Scientist: The target is ribonuclease P protein component 4 from Halobacterium salinarum: MASIAAERIDRLHTLARAAARTGDDDRAREYVRLARRLAERNRLTLPPAFRRFTCDDCDAVLVPGRNARVRTRSGHVVVTCDCGTHARYPYTG

The starting antibody Fv, numbered sequentially along each chain, is: VH: QITLKESGPTLVKPTQTLTLTCTVSGFSLTDYSVHWIRQPPGKALEWLGVITEDGYPLYNAAFMSRLTITKDNSKNQVVLTMNNMDPVDTATYYCARDSGGLKYIDYWGQGTLVTVSS VL: DIQMTQSPSSLSASVGDRVTITCKASQDIDTSLAWYQQKPGKAPKLLIYDASKRYTGVPDRFSGSGYGTDFTFTISSLQPEDIATYFCQQDDSVPFTFGQGTKLEIK

A model of the two together, with the target as the first chain:
């Protein structure tokens, strides 16, 4: 049900990050795509960290200084992917 | 008062795994991110990574393949694990509190020197 | 990665002197620069953030200025307790990067 799908999404996110850690970016993208399809089928919202650090356009796992720039601006974080996509997230704390 | 303190082994052999624990006081790990930064002897500080208040780690790409940062909010602990240590990894290791929003550091731990040698 | 180049690497001055340290970024970081003081055997302490803002409790003799790629840190009247190494840090983006440091000594 929904808890099984959520666990699979978390597992896919972990696998995507592990693939990105070793530079296997194609595999990382595949895991991100699978997680997104699973979330859509089950009408689940992807976790905030997943949304913030995966690219909406090219499905990359975003790694600061390698394929992404993570910057701070007045009360929010700006994440820029090498593909050109920008995203802004509130950051408090 | 806000404090951070690094603890763990001071001597590690090449190829072994380093585990350092940062114990924090005076603030909640659910409210602040914590960075790990190291300083090799006589060299500039190097940023290793951060764990955000919601538990997501970000790593410096140069270290990402062998670095893991985790935390336990209830124990006030942030843990650095670095695999496959080499003599070039000899450095003073600091944990440090982010001022908010992945910005400058407002509080540093005192640091712990880790020597990697046979 | 943004490279931070700091100069001079060491500096000797008398009590009461004006001291100036510079930091240059390899690309535009706007005002996203911090300055730290590190005394021997101690952790760094934050002095200046956002290029020019003094952190709480920092004496008025410490100041910073600059934007873009060129930044300056100034001690208007050097005191004996200011013996330390001073570092700049960019916080425009992660990975954070640091200047090599300037070791300040009193004559």
């Amino acid at each position: 049900m929904a808890s099984i799908a959520a666990e699979r999404i978390d597992r896919l996110h972990t696998l995507a990050r592990a693939a990105a850690r070793t530079g296997d970016d194609d595999r990382a993208r595949e895991y991100v795509r699978l997680a997104r399809r699973l979330a859509e089928r089950n009408r689940l919202t992807l976790p905030p960290a997943f949304r913030r650090f995966t690219c909406d356009d090219c499905d990359a796992v975003l790694v600061p200084g390698r394929n992404a720039r993570v910057r701070t601006r007045s009360g929010h974080v700006v994440v820029t992917c090498d593909c050109g996509t920008h995203a802004r997230y509130p950051y408090t704390g | 008062q806000i404090t951070l303190k690094e603890s763990g082994p001071t001597l590690v052999k090449p190829t072994q795994t380093l585990t350092l624990t940062c114990t924090v006081s005076g603030f909640s790990l659910t409210d602040y991110s914590v960075h790990w930064i190291r300083q090799p002897p006589g060299k500039a500080l190097e940023w290793l990574g951060v764990i955000t208040e919601d538990g997501y780690p970000l790593y410096n790409a140069a270290f990402m393949s062998r670095l893991t940062i985790t935390k336990d909010n209830s124990k006030n602990q942030v843990v650095l694990t670095m695999n496959n240590m080499d003599p070039v990894d000899t450095a003073t290791y600091y944990c440090a509190r982010d001022s908010g929003g992945l910005k400058y550091i407002d509080y540093w731990g005192q640091g712990t020197l880790v020597t990697v040698s046979s | 990665d943004i490279q931070m180049t700091q100069s001079p690497s060491s500096l000797s001055a008398s009590v009461g002197d004006r001291v100036t340290i510079t930091c240059k970024a390899s690309q535009d970081i706007d005002t996203s620069l911090a300055w730290y003081q590190q005394k021997p055997g101690k952790a760094p302490k934050l002095l200046i953030y956002d290029a020019s803002k003094r952190y709480t409790g920092v004496p008025d003799r410490f100041s910073g200025s600059g934007y873009g790629t060129d930044f300056t840190f100034t001690i208007s009247s050097l005191q004996p307790e200011d013996i330390a190494t001073y570092f700049c840090q960019q916080d425009d983006s992660v990975p954070f990067t640091f200047g090599q440091g300037t070791k300040l000594e009193i004559k």

Colleague: All structures and binding outcomes here are predictions about the interface, with no experiment behind them.

Scientist: The first design changes the light chain: D to N at position 92, S to E at 93, and V to I at 94. D92 pairs with target R69, R71 and R73, S93 rests against R71, and V94 against target P64 and V70. What happens?

Colleague: Predicted binding is improved, and this becomes the template. N92 loses the salt bridges but keeps a backbone hydrogen bond to target T72. E93 pairs with R69, and I94 preserves valine's contacts. The relocated charge or the larger hydrophobic side chain may help, but neither is isolated.

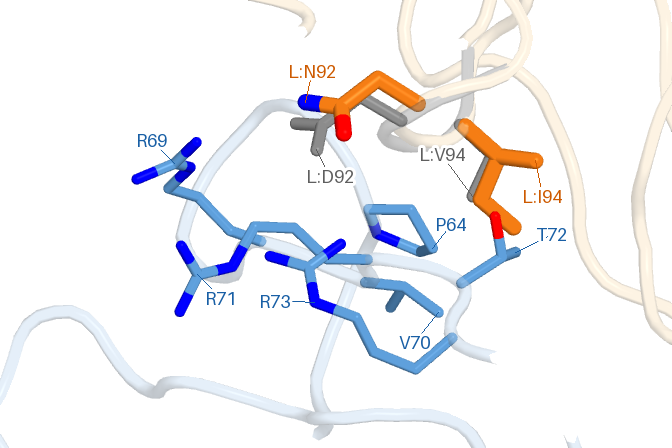
Light D to N at 92 and V to I at 94 near target P64 and R69 to R73, with old side chains gray, new ones orange and target residues blue. The close-ups each come from a single predicted structure, whose polar contacts are dashed; a bond that most other predictions lack is treated as absent in the text.

Scientist: Next come heavy K to Y at position 103 and light E to D at 93. K103 grazes target T72, while E93 engages target R69 and R71.

Colleague: Predicted affinity falls sharply. Y103 meets target S74, and D93 keeps the R69 salt bridge but leaves R71. Heavy S33 and E53 lose their hydrogen bonds to target Y91. Aspartate may be too short, though either mutation could be responsible.

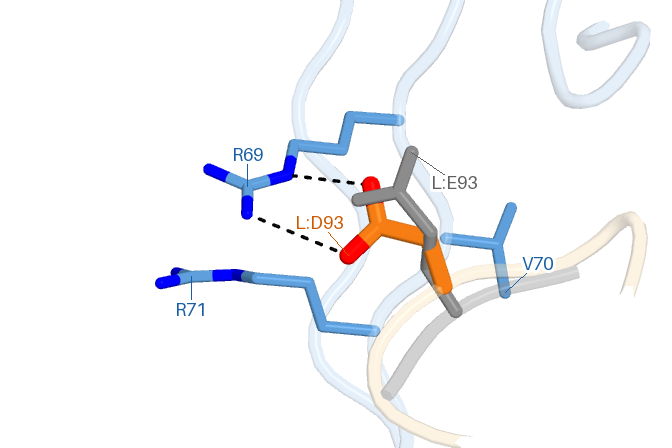
Light E to D at 93, with target R69, V70 and R71.

Scientist: What about light Q to Y at position 27 and I to W at 94? Q27 hardly reaches target R69, and I94 lies against target P64 and V70.

Colleague: Predicted binding is essentially unchanged, so the template stays. Y27 hydrogen-bonds to R69, and W94 keeps isoleucine's partners. There seems to be room for both rings, but lost heavy-chain contacts with target Y91 may offset any gain.

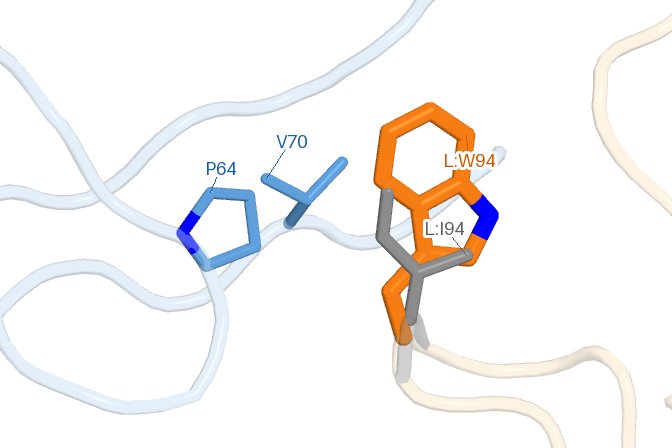
Light I to W at 94, with target P64 and V70.

Scientist: Heavy L58 sits against target F53 and P64. How does L to Y at position 58 fare?

Colleague: Predicted affinity stays about level. Y58 keeps F53, trades P64 for target V70 and hydrogen-bonds to target R52, while heavy E53 shifts from target Y91 to T92. It looks like an even exchange, and leucine stays.

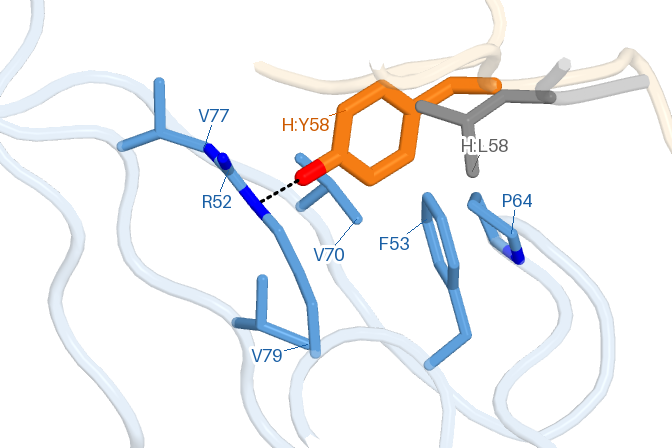
Heavy L to Y at 58, with target R52, F53, P64 and V70.

Scientist: Light N92 bonds to target T72 through its backbone. Suppose we make N to D at position 92.

Colleague: Predicted affinity rises, giving a new template. D92 keeps that bond and adds a salt bridge to target R71. The two side chains are nearly the same size, so the likely benefit is negative charge beside an arginine-rich strand.

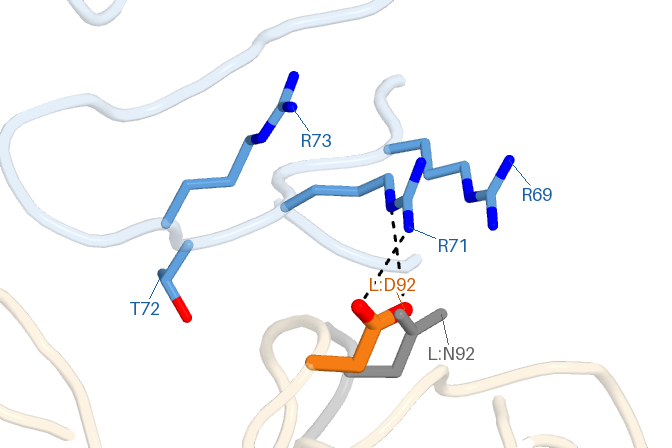
Light N to D at 92, with target R69, R71, T72 and R73.

Scientist: Now take light D to Y at position 91 and E to D at 93. D91 has a backbone hydrogen bond to target T72, and E93 contacts target R69 and R71.

Colleague: This is computed to be strongly unfavorable. The antibody cannot be placed reliably, so there are no contacts to explain it. Replacing one acid with a bulky ring while shortening another may spoil the fit to that strand.

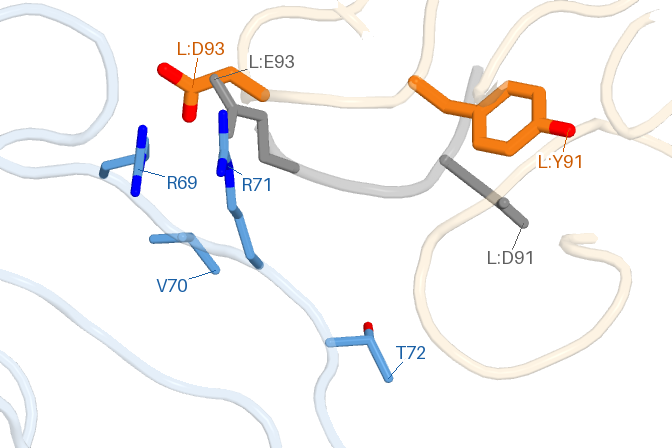
Light D to Y at 91 and E to D at 93, with target R69 to T72.

Scientist: On the heavy chain, consider D to S at position 54, Y to K at 56, and L to Y at 58. D54 pairs with target R52, Y56 nestles among target H13, R17, A49 and F53, and L58 touches F53 and P64.

Colleague: Predicted binding is greatly reduced. The antibody adopts a different pose at the target's N terminus, with K56 on M1 and A2, Y58 on I4, and both S54 and Y58 bonding to E7. Removing the acid and the position 56 ring together probably undermines the original site.

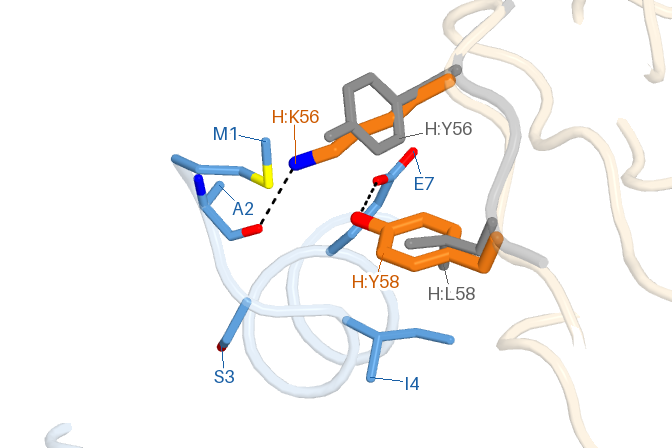
Heavy Y to K at 56 and L to Y at 58, with the old binder laid onto the new pose near target M1, A2, I4 and E7.

Scientist: And heavy D to S at position 54 alone, changing the partner of target R52?

Colleague: Predicted affinity decreases. S54 hydrogen-bonds to the backbone of target G93 instead, as does heavy T52. These neutral contacts apparently cannot replace the salt bridge.

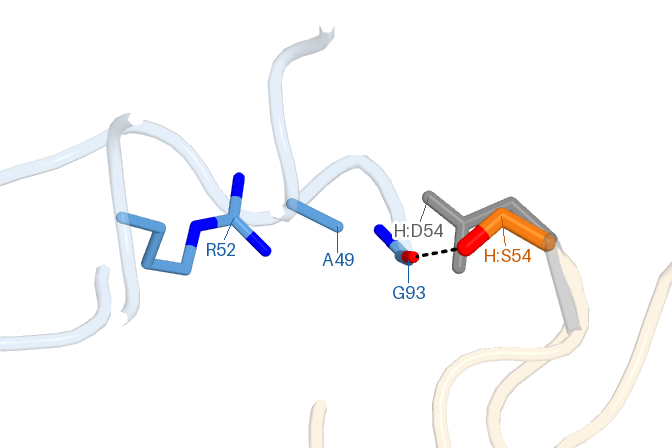
Heavy D to S at 54, with target A49, R52 and G93.

Scientist: What if heavy D to S at position 54 comes with L to Y at 58? The old residues contact target R52, F53 and P64.

Colleague: That design is far inferior to the template by the score. Y58 hydrogen-bonds to R52 but leaves P64, S54 only brushes target Y91 and G93, and heavy Y56 loses target H13. A hydroxyl seems a poor substitute for an acid beside R52.

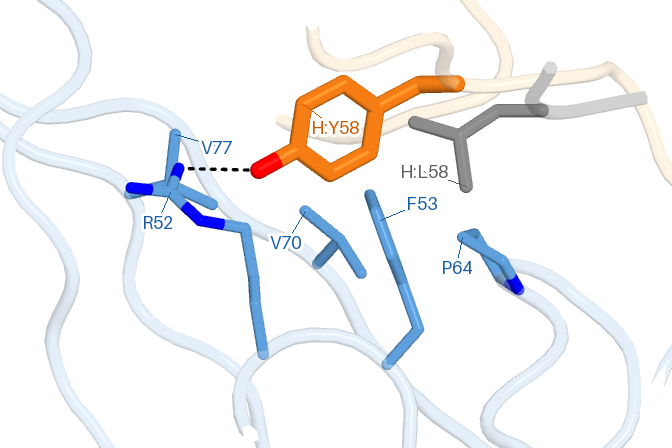
Heavy L to Y at 58, with target R52, F53 and P64.

Scientist: Next are heavy Y to L at position 56 and Y to Q at 59. Y56 spans target H13, R17, A49 and F53, whereas Y59 just skims target R21 and P64.

Colleague: Predicted affinity falls steeply. L56 holds A49 and F53 but misses H13 and R17, and Q59 finds no lasting partner. The broad ring at 56 probably bridges these helical surfaces better, though the change at 59 may contribute.

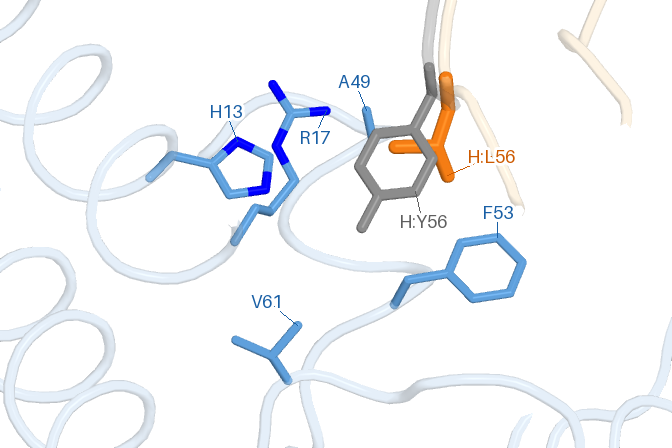
Heavy Y to L at 56, with target H13, R17, A49 and F53.

Scientist: How about heavy L to Y at position 58, with light Q to E at 27 and D to N at 92? L58 touches target F53 and P64, Q27 grazes target R69, and D92 pairs with target R71.

Colleague: Predicted binding is about unchanged, and the template stands. E27 forms a salt bridge with R69, N92 hydrogen-bonds to target R73, and Y58 to target R52. Heavy D54 and light position 92 lose their salt bridges, so gains and losses may cancel.

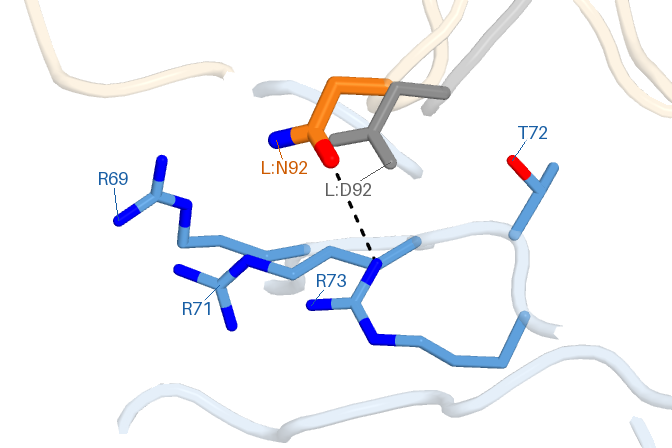
Light D to N at 92, with target R69, R71, T72 and R73.

Scientist: Now combine heavy D to S at position 54, heavy L to Y at 58 and light D to N at 92. The acids pair with target R52 and R71, and the leucine meets target F53 and P64.

Colleague: Predicted binding is much reduced. S54 bonds to the backbone of target T92 and G93, Y58 bonds to R52, and N92 keeps only its backbone bond. Losing the charge pairs probably hurts, and heavy Y56 also slips off target H13 and R17.

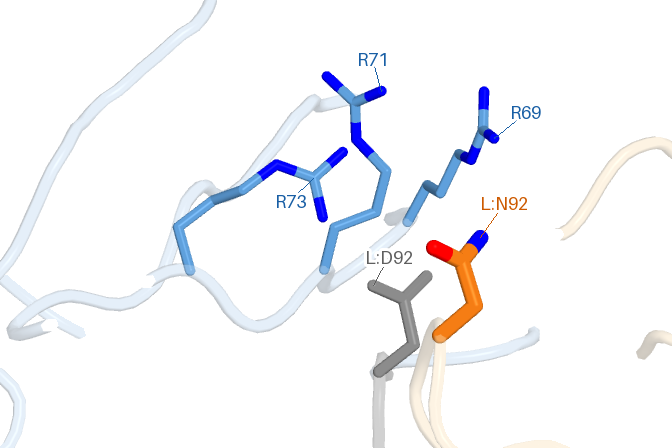
Light D to N at 92, with target R69, R71 and R73.

Scientist: What does heavy L to Y at position 58, beside target F53 and P64, do alone now that the template has light D92?

Colleague: Predicted affinity hardly moves, so leucine remains. Y58 lies against F53 and target V70. Since tyrosine alone is tolerated, the large losses in combination seem to depend on also removing heavy D54.

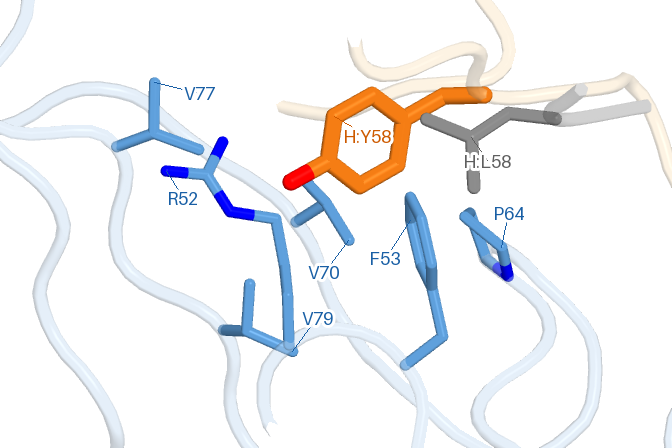
Heavy L to Y at 58, with target F53, P64 and V70.

Scientist: Heavy S33 makes only glancing contact with target Y91. What about S to F at position 33?

Colleague: Predicted binding is probably reduced. F33 makes no stable target contact, heavy E53 loses its hydrogen bond to Y91, and heavy L102 no longer rests on that ring. Despite new contacts nearby, the added bulk may disturb the loops around Y91.

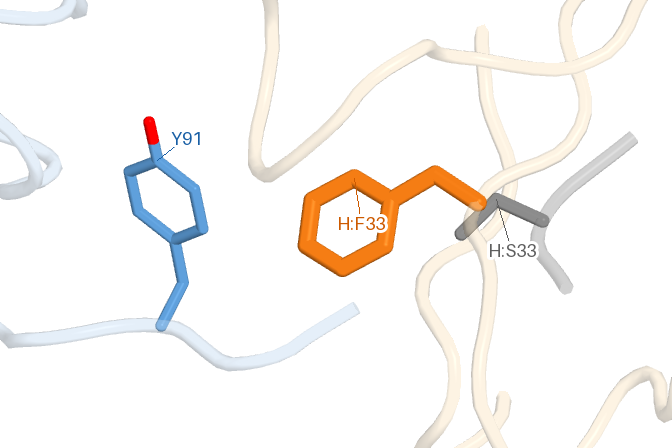
Heavy S to F at 33, with target Y91.

Scientist: Consider light Q to E at position 27 and D to N at 92, keeping heavy L58. Q27 scarcely meets target R69, and D92 pairs with target R71.

Colleague: Predicted affinity increases, and this becomes the template. E27 pairs with R69, N92 hydrogen-bonds to target R73, and light E93 now forms salt bridges with both R69 and R71. Light P95 also gains target P64. Aspartate is preferred at 92 when Q27 is present, so E27 may let the other acids cover these arginines instead. The same pair brings no gain alongside heavy Y58, which argues for leucine here.

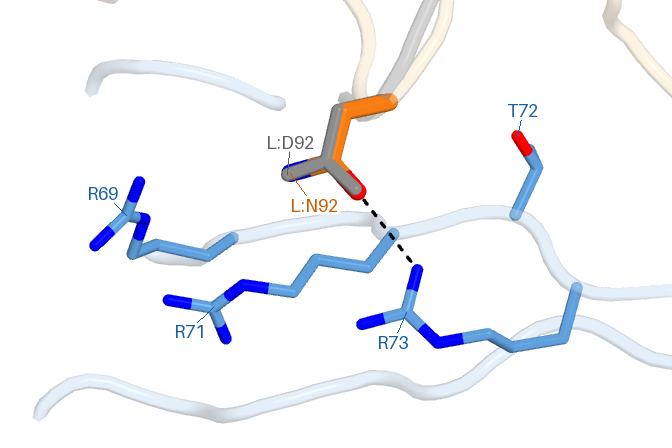
Light D to N at 92, with target R69, R71, T72 and R73.

Scientist: Then take heavy E to D at position 53, heavy L to F at 58 and light I to V at 94. E53 contacts target Y91 and G93, L58 target F53 and P64, and I94 target P64 and V70.

Colleague: The combination is computed to be highly unfavorable. D53 only brushes target T92, and V94 loses P64, although F58 adds V70. Heavy D54 loses its salt bridge to target R52, and heavy Y56 leaves target H13 and R17. The shorter side chains may lack reach, but no single mutation can be blamed.

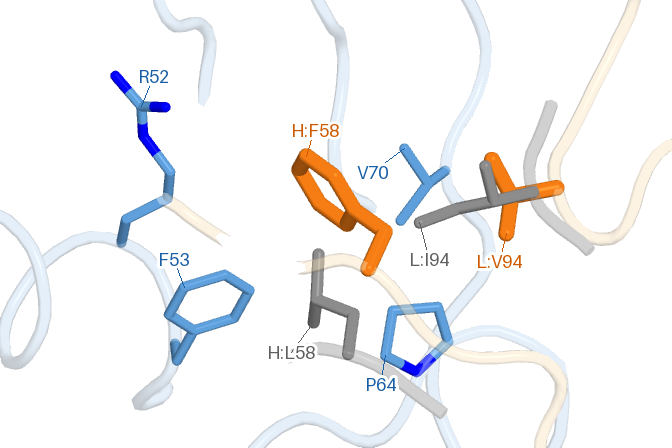
Heavy L to F at 58 and light I to V at 94, with target R52, F53, P64 and V70.

Scientist: Which design ranks highest overall?

Colleague: The one with light E27, N92, E93 and I94 and the starting heavy chain. Its predicted binding is greatly improved over the start, and its interface is modelled with confidence: VH: QITLKESGPTLVKPTQTLTLTCTVSGFSLTDYSVHWIRQPPGKALEWLGVITEDGYPLYNAAFMSRLTITKDNSKNQVVLTMNNMDPVDTATYYCARDSGGLKYIDYWGQGTLVTVSS VL: DIQMTQSPSSLSASVGDRVTITCKASEDIDTSLAWYQQKPGKAPKLLIYDASKRYTGVPDRFSGSGYGTDFTFTISSLQPEDIATYFCQQDNEIPFTFGQGTKLEIK

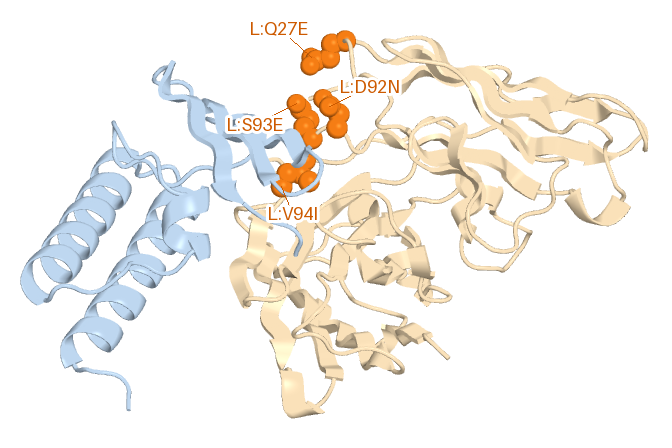
The whole final complex, with the target pale blue, the binder pale orange and side chains that differ from the start as orange spheres.

Scientist: So what does this target want from a binder?

Colleague: The predictions favor glutamates at light 27 and 93, facing target R69 and R71. With those present, asparagine suits light 92. Backbone bonds from light 92 and 94 hold the same strand, and a hydrophobic residue such as isoleucine at 94 covers target P64 and V70.

On the heavy chain, they favor an acid at 54 for target R52, tyrosine at 56 across target H13, R17, A49 and F53, and leucine at 58, where tyrosine adds nothing. Small S33 and long E53 accommodate target Y91.

They disfavor removing the charge at heavy 54 and, less certainly, adding bulk at heavy 33. Designs that replace heavy Y56, shorten heavy E53 or light E93, or put tyrosine at light 91 or heavy 103 also fare poorly, though that evidence comes only from combined mutations.